Variants of a minibinder designed against a Dickeya substrate-binding domain-containing protein

Target sequence: SDNRLAGGLAADPLISLGVTRLAYIGGRQDGQASLERLAGFRQRLAHLGLPEPVVTDNPDYAYHSGYHAMCRLRQQHPMVEGVFCACDALAFGALDALRLTGGPACKVVGCDDTPQAAWEGYRLTTVRQPVELLVEQVMRHLQRVLGGESQQGETVRITPTLTVR

Starting binder sequence: MAEYENELKLPPIDADSENLKEQLKEFWKSLKKFAYELAGGDDDDDDEESEAKVKKILKIILKGMIELAKAMGREDAFDFFDEEEKKLIKS

The two are predicted to dock like this:
């Protein structure tokens, strides 16, 4: 699934840094998108022979939940060197917890590539959906139709990609 | 087997058909449905964040459609946009 692929992609920037002790900051335990992202993340790590990640569960996907999850993670599992967060809001909270409490370096990867991910204070590596490709294909299709050219059916495929910062 | 879930099937459109406007109307409906699928599709994600993602995607597409129609002298093609679409353009 799209969410499984996103989870797998999130592992790669962490692994490229040589970190093997990883964690996942999710939201609600029963959120399907989060479960699929975790499954993809775990599958990628297992494929590479790496340890299972430390998994957190939180009440929601909000900034403050990410902050507190990172604080707990640092206390309970200080050896963790990289974290995949189910969405950017959780990742921003985690990044602020790391910055404000100090301690060992820990790489954070998010999901969604929201505009704030590019802010100089965050510069968050995150997984994105390339909506611009969808828009390009849609406009090309329509341009031909409005110009009088009938169109056959066409499939537009969108796959997640990684934005490295 | 291919495992990609995010496929949008753009329907065939007969540009010479007297039903072109109806075809474009259905095309727009398909795009709206797909935007919801891209925004998450999680039963627990019917919050303001999910709705904002859908509106952002739709606004980009809608603005593009209108500008394209203007550039080609075909503003009539999208006469079916109602108040909902007009609000998206202004937001």
């Amino acid at each position: 699934s799209d969410n499984r692929l996103a989870g797998g992609l999130a592992a790669d920037p962490l692994i490229s840094l040589g970190v093997t002790r990883l964690a996942y900051i999710g939201g609600r335990q029963d959120g399907q998108a989060s479960l699929e992202r975790l499954a993809g993340f775990r599958q990628r790590l297992a494929h590479l022979g790496l340890p299972e990640p430390v998994v957190t569960d939180n009440p929601d996907y909000a900034y403050h939940s990410g902050y507190h999850a990172m604080c707990r993670l640092r206390q309970q599992h200080p050896m963790v060197e990289g974290v995949f967060c189910a969405c950017d809001a959780l990742a921003f909270g985690a990044l602020d917890a790391l910055r404000l409490t100090g301690g060992p370096a820990c790489k954070v990867v998010g999901c969604d590539d929201t505009p704030q991910a590019a802010w100089e204070g965050y510069r968050l590596t995150t997984v994105r959906q390339p909506v611009e490709l969808l828009v390009e294909q849609v406009m090309r299709h329509l341009q031909r139709v409005l110009g009088g050219e009938s169109q056959q059916g066409e499939t537009v495929r969108i796959t997640p990609t990684l934005t490295v910062r | 087997m291919a495992e990609y879930e995010n496929e949008l099937k753009l329907p065939p459109i007969d540009a010479d058909s007297e039903n072109l406007k109806e075809q474009l109307k259905e095309f727009w409906k398909s795009l709206k449905k797909f935007a919801y699928e891209l925004a998450g599709g999680d039963d627990d994600d019917d919050d303001e964040e999910s709705e904002a993602k859908v509106k952002k995607i739709l606004k980009i597409i809608l603005k593009g459609m209108i500008e394209l129609a203007k550039a080609m002298g075909r503003e009539d093609a999208f006469d079916f946009f109602d108040e909902e679409e007009k609000k998206l353009i202004k937001s």

All structures and effects described here were predicted by computation, and none was measured.

(1) The first variant had histidine in place of binder Leu10 and tryptophan in place of Arg74. Leu10 had contacted target His141, Glu154 and Val156, and Arg74 had hydrogen-bonded to the backbone of target Leu146. Our model estimated that these changes greatly diminished binding. No reliable complex emerged, so whether the polar histidine or the bulky tryptophan mattered more was unclear.

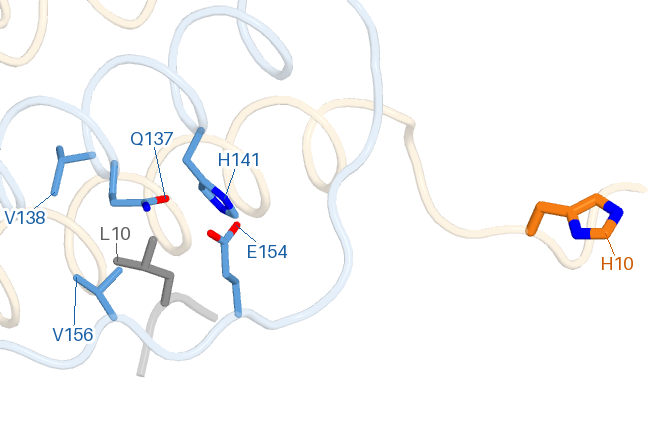
Histidine (orange) in place of binder Leu10 (gray), overlaid on the earlier complex near target His141, Glu154 and Val156 (blue). Only one of the repeated predictions is pictured each time, with dashes for its possible hydrogen bonds; only those that persist from model to model count as bonds in the text.

(2) Phenylalanine was put in place of binder Leu8, which paired with the backbone of target Val156, and tyrosine in place of Glu49, which lay near the like-charged target Asp112. The predicted effect on binding, judged against the running best, was an improvement, and both changes were kept. Phe8 retained the pairing and reached target Leu134. Tyr49 hydrogen-bonded to target Arg37 and Asp112 and lay against Ala33, Tyr61 and Cys87. Added nonpolar contact or relief of charge repulsion could have contributed.

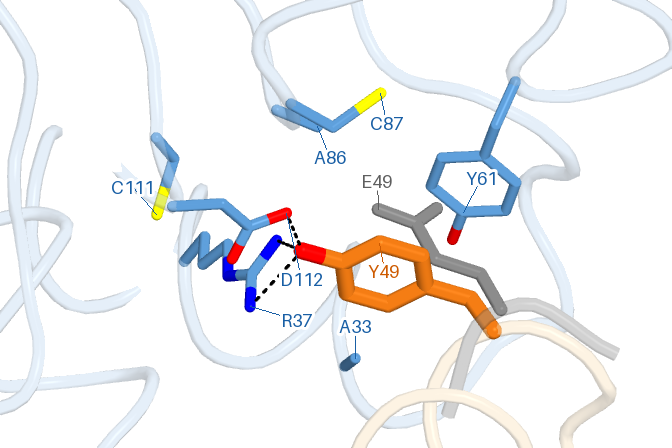
Tyrosine in place of binder Glu49, near target Arg37, Tyr61, Cys87 and Asp112.

(3) This variant had aspartate in place of binder Tyr4, which touched target Arg4, Leu5 and Gln43, and isoleucine in place of Ala69, which grazed target Leu146. When introduced, the pair impaired predicted binding. Asp4 formed a salt bridge with target Arg157, but the binder shifted and Phe8 left target Leu134. Ile69 made no lasting contact, and its bulk may have caused the shift.

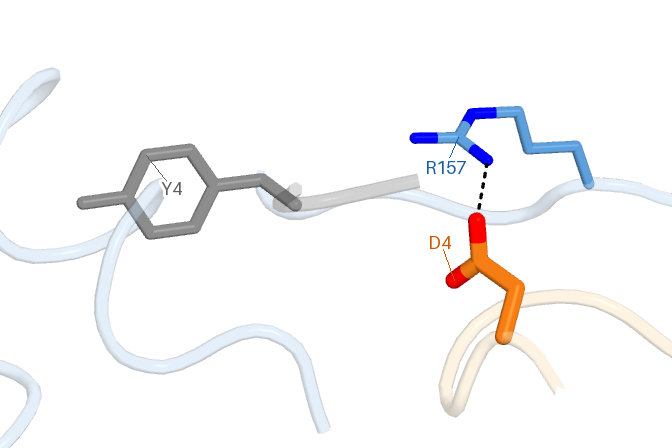
Aspartate in place of binder Tyr4, near target Arg157.

(4) Aspartate in place of binder Tyr4 was next combined with valine in place of Leu68, which contacted target Leu142, Gln143 and Leu146. Our model estimated that binding was essentially unchanged. Asp4 had no steady partner, while Val68 exchanged target Leu146 for Met139, perhaps an even nonpolar trade.

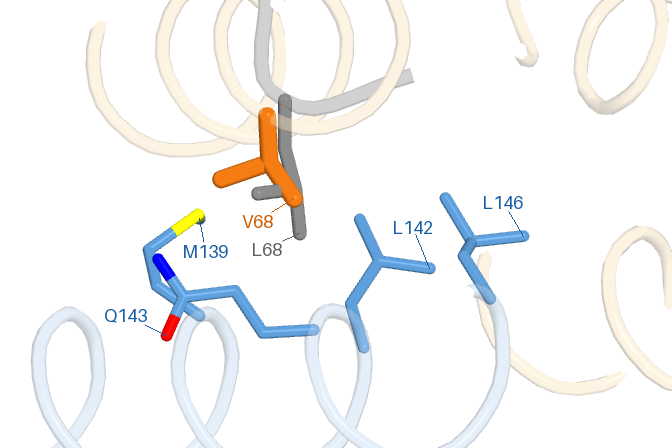
Valine in place of binder Leu68, near target Met139, Leu142, Gln143 and Leu146.

(5) Phenylalanine was put in place of binder Leu31, which touched target Val138, and leucine in place of Arg74, the partner of target Leu146. The predicted effect on binding was a reduction. Phe31 additionally reached target Leu134, but binder Phe27, Met72 and Phe78 lost contacts. Leu74 still touched Leu146 but could not hydrogen-bond to its backbone, a possible cost shared with the earlier tryptophan.

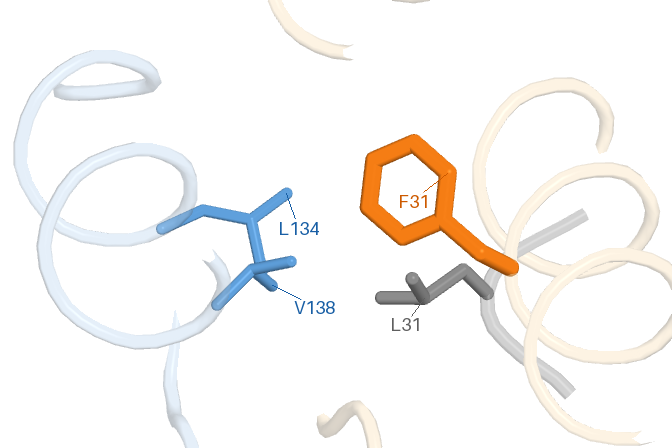
Phenylalanine in place of binder Leu31, near target Leu134 and Val138.

(6) This variant had serine in place of binder Glu5, salt-bridged to target Arg157, and valine in place of Pro12, which touched target Gln152 and Gly153. Together they had no appreciable effect on predicted binding. Ser5 only brushed Arg157, and Val12 retained Gln152. The salt bridge seemed dispensable, perhaps because binder Glu7 also engaged that arginine.

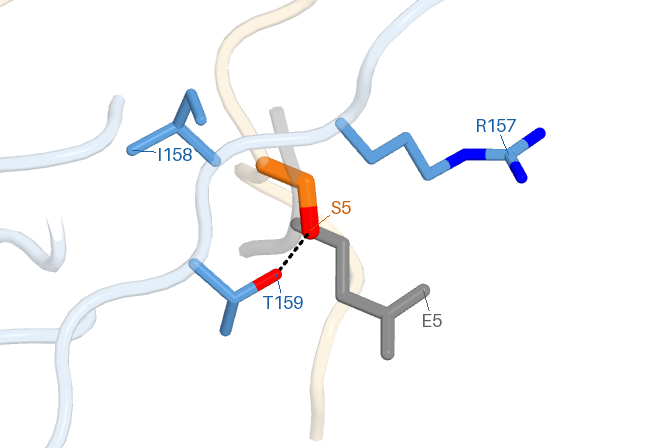
Serine in place of binder Glu5, near target Arg157, Ile158 and Thr159.

(7) Glutamate was restored in place of binder Tyr49, which sat among target Arg37, Tyr61, Cys87 and Asp112, with leucine in place of Ile61, which skimmed target Leu134, Val135, Val138 and Met139. Our model estimated little change in binding. Glu49 lost the tyrosine's contacts and again faced Asp112, while Leu61 settled against Val135 and Val138. Either these effects offset each other or Tyr49 mattered less than its contacts suggested.

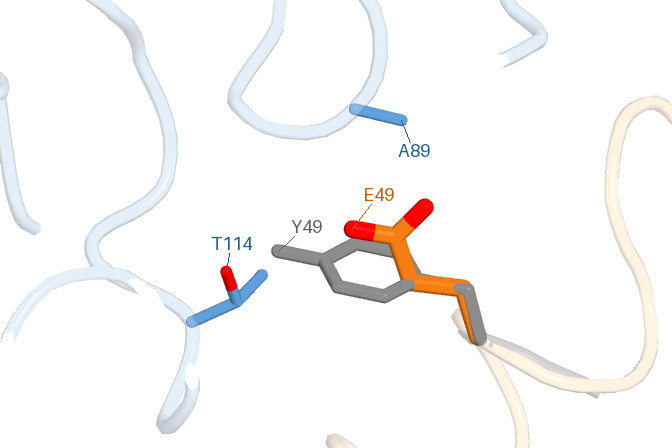
Glutamate in place of binder Tyr49, with target Ala89 and Thr114.

(8) Serine was put in place of binder Phe34, which contacted target Leu134 and Ile158, and threonine in place of Glu48, which grazed target Arg28. Against the running best, the predicted effect on binding was a reduction. Neither new residue held a contact. Removing an aromatic ring from a hydrophobic patch seemed the likelier cause.

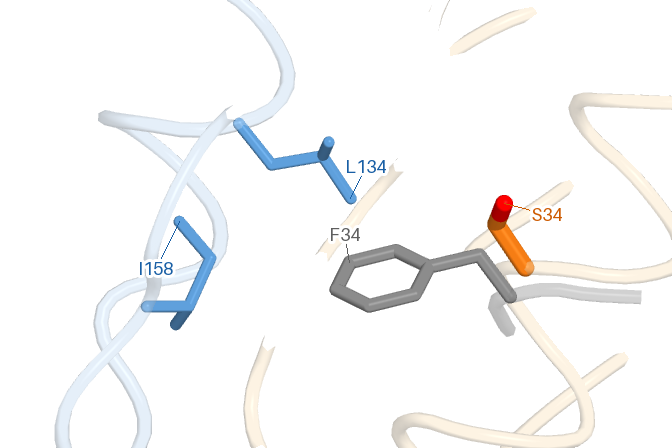
Serine in place of binder Phe34, near target Leu134 and Ile158.

(9) This variant had tyrosine in place of binder Asn6, backbone-paired with target Ile158, and leucine in place of Phe78, which touched target Leu142. When introduced, these changes impaired modelled binding. Tyr6 kept the pairing and gained target Ser1 and Asp2, but Leu78 and binder Phe27 both lost Leu142. Poorer burial of that leucine may have contributed.

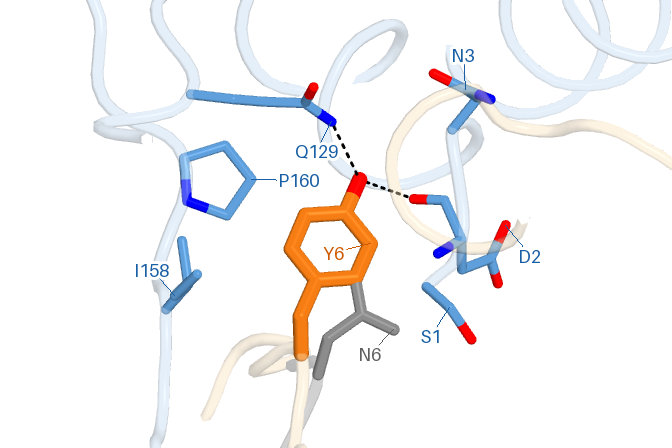
Tyrosine in place of binder Asn6, near target Ser1, Asp2 and Ile158.

(10) Proline was put in place of binder Asp43 and glycine in place of Asp79, both loop residues without steady target partners. Our model estimated that binding stayed about the same. The replacements also made no lasting contact, which probably explained the tolerance.

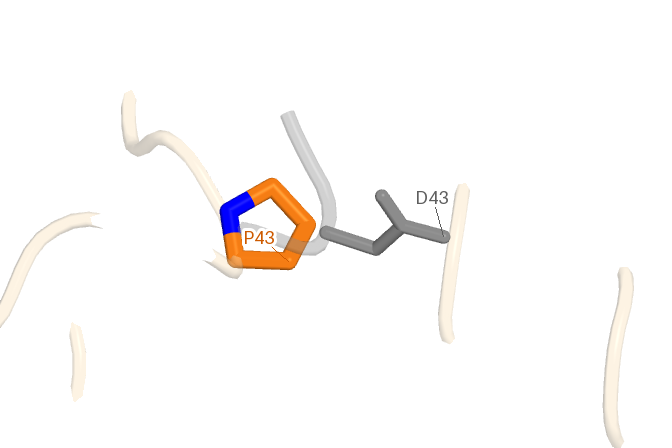
Proline in place of binder Asp43, with no target residue close enough to draw.

(11) This variant had leucine in place of binder Asn6, paired with target Ile158, and serine in place of Asp45, which brushed target Gln32. The predicted effect on binding was an improvement, and it became the running best. Leu6 preserved the pairing and touched target Asp2, while Ser45 had no steady partner. Leucine's greater preference for strands, or one less charge in an acidic loop, may have helped.

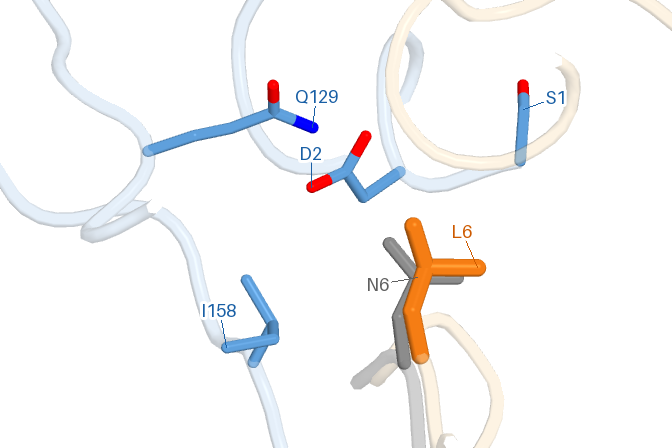
Leucine in place of binder Asn6, near target Ser1, Asp2, Gln129 and Ile158.

(12) Arginine was put in place of binder Ile13, which touched target Val145 and the backbone of Gln151, and threonine in place of Gly41, which grazed target Gln32. Together they severely impaired predicted binding. No dependable complex was obtained. A charge against nonpolar Val145 was a plausible cause, although losing a flexible glycine could also have mattered.

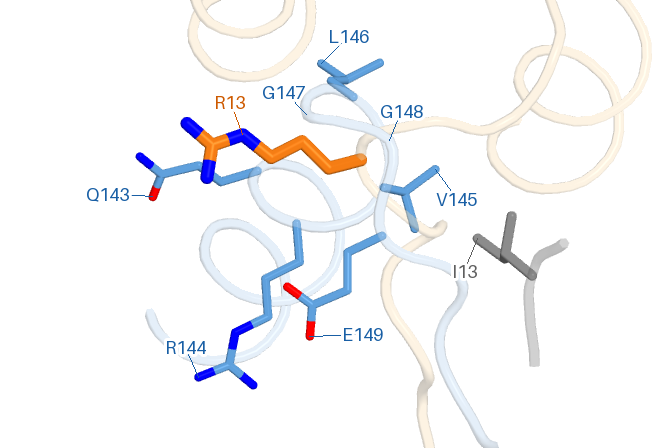
Arginine in place of binder Ile13, overlaid on the earlier complex near target Val145 and Leu146.

(13) This variant had lysine in place of binder Glu37, which skimmed target Asp2, and valine in place of Leu68, which contacted target Leu142, Gln143 and Leu146. Our model estimated that binding diminished sharply. Lys37 only brushed target Asp2 and Asn3, and Val68 again traded Leu146 for Met139. Since Val68 had been tolerated in variant 4, suspicion fell on the charge reversal or the combination, but the contacts did not explain so large a loss.

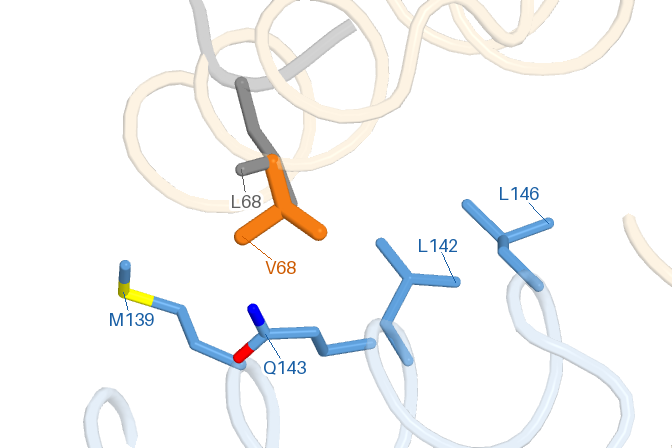
Valine in place of binder Leu68, beside target Met139, Leu142, Gln143 and Leu146.

(14) Proline was put in place of binder Asp46, which had no steady partner, and lysine in place of Met72, which lay against target Gln143 and Leu146. The predicted effect on binding was a reduction. Pro46 stayed clear of the target, Lys72 hardly reached Leu146, and binder Leu68 and Phe78 lost target Leu142. A charged side chain probably suited this hydrophobic surface poorly.

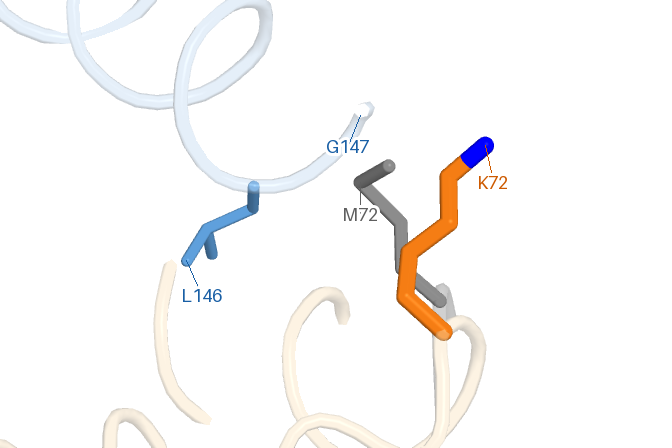
Lysine in place of binder Met72, near target Leu146 and Gly147.

(15) Asparagine was restored in place of binder Leu6, which contacted target Asp2 and Ile158, and glutamate in place of Tyr49, which hydrogen-bonded to target Arg37 and Asp112. These reversions impaired predicted binding. Asn6 gained a hydrogen bond to Asp2, while Glu49 kept target Tyr61 and Cys87 but brought its negative charge near Asp112. The result suggested that Leu6, Tyr49 or both were useful.

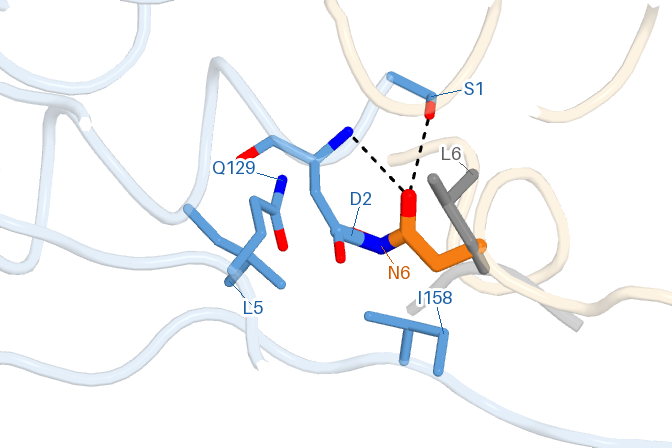
Asparagine in place of binder Leu6, near target Asp2 and Ile158.

(16) This variant had aspartate in place of binder Tyr4, which touched target Leu5, and isoleucine in place of Leu10, which contacted target Gln137, Val138, His141, Glu154 and Val156. Our model estimated that the pair boosted binding, and both were carried forward. Each kept its predecessor's partners, so the contacts offered little explanation. As Asp4 had accompanied no gain earlier, the strand-favoring, β-branched isoleucine was the likelier contributor.

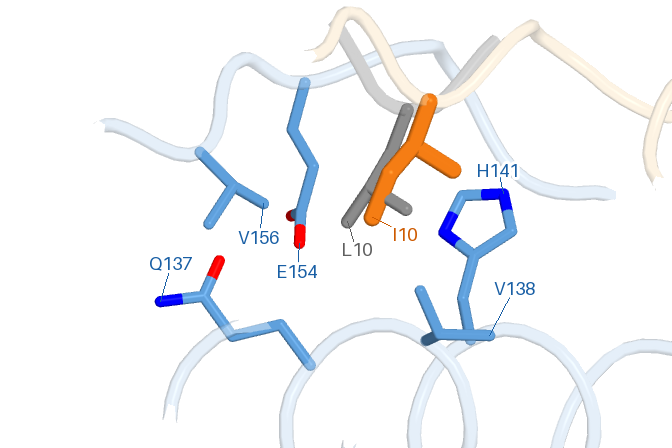
Isoleucine in place of binder Leu10, near target Gln137, Val138, His141, Glu154 and Val156.

(17) Tyrosine was put in place of binder Leu6, which contacted target Ser1, Asp2 and Ile158, and threonine in place of Pro11, whose backbone hydrogen-bonded to target His141. The predicted effect on binding was a large reduction. Tyr6 kept the leucine's partners, but Thr11 lost the hydrogen bond and binder Ile10 left target Gln137 and Val138. Proline may have held this segment in position, although Tyr6 had also accompanied a loss in variant 9.

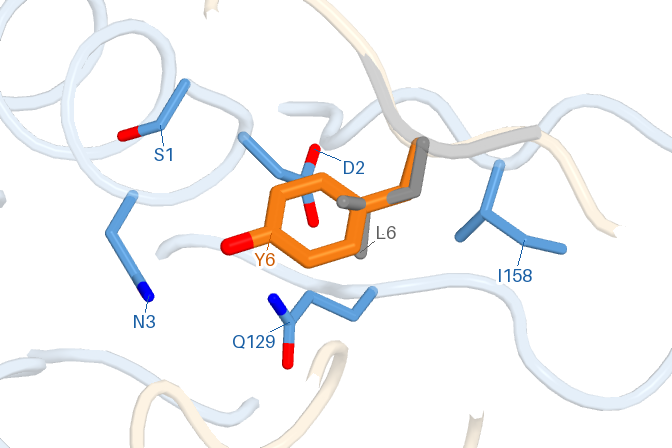
Tyrosine in place of binder Leu6, near target Ser1, Asp2, Asn3 and Ile158.

Variant 16 was the best overall, with a confidently modelled interface and far better predicted binding than the starting design. It carried Asp4, Leu6, Phe8, Ile10, Ser45 and Tyr49.

Final binder sequence: MAEDELEFKIPPIDADSENLKEQLKEFWKSLKKFAYELAGGDDDSDDEYSEAKVKKILKIILKGMIELAKAMGREDAFDFFDEEEKKLIKS

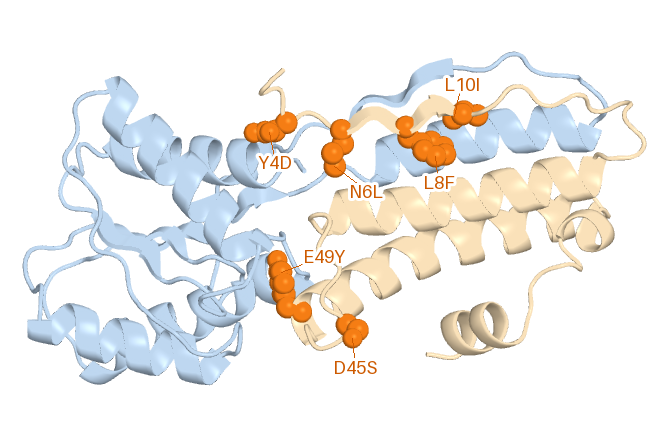
The final complex, with the target pale blue, the binder pale orange and side chains differing from the start as orange spheres.

Because changes came in pairs, single-residue preferences remained inferences. The predictions favored a binder strand paired with the backbone of target Glu154, Val156 and Ile158, bearing leucine at position 6, phenylalanine at 8 and isoleucine at 10, followed by Pro11 and a nonpolar Ile13 against target Val145. They also favored hydrophobic cover for the target helix from Leu134 to Leu146, supplied by binder Phe27, Leu31, Phe34, Ile60, Met65, Leu68, Met72 and Phe78, with Arg74 hydrogen-bonding to the Leu146 backbone. Near target Asp112, binder Lys53 provided a salt bridge, and tyrosine at 49 was tentatively preferred to glutamate.

The predictions disfavored variants with polar or charged residues at binder positions 10, 13, 34 or 72, tyrosine at 6, lysine at 37, larger residues at 31 or 69, or loss of Pro11, Arg74 or Phe78. Loop positions 5, 12, 43 and 79 appeared tolerant of the changes tried.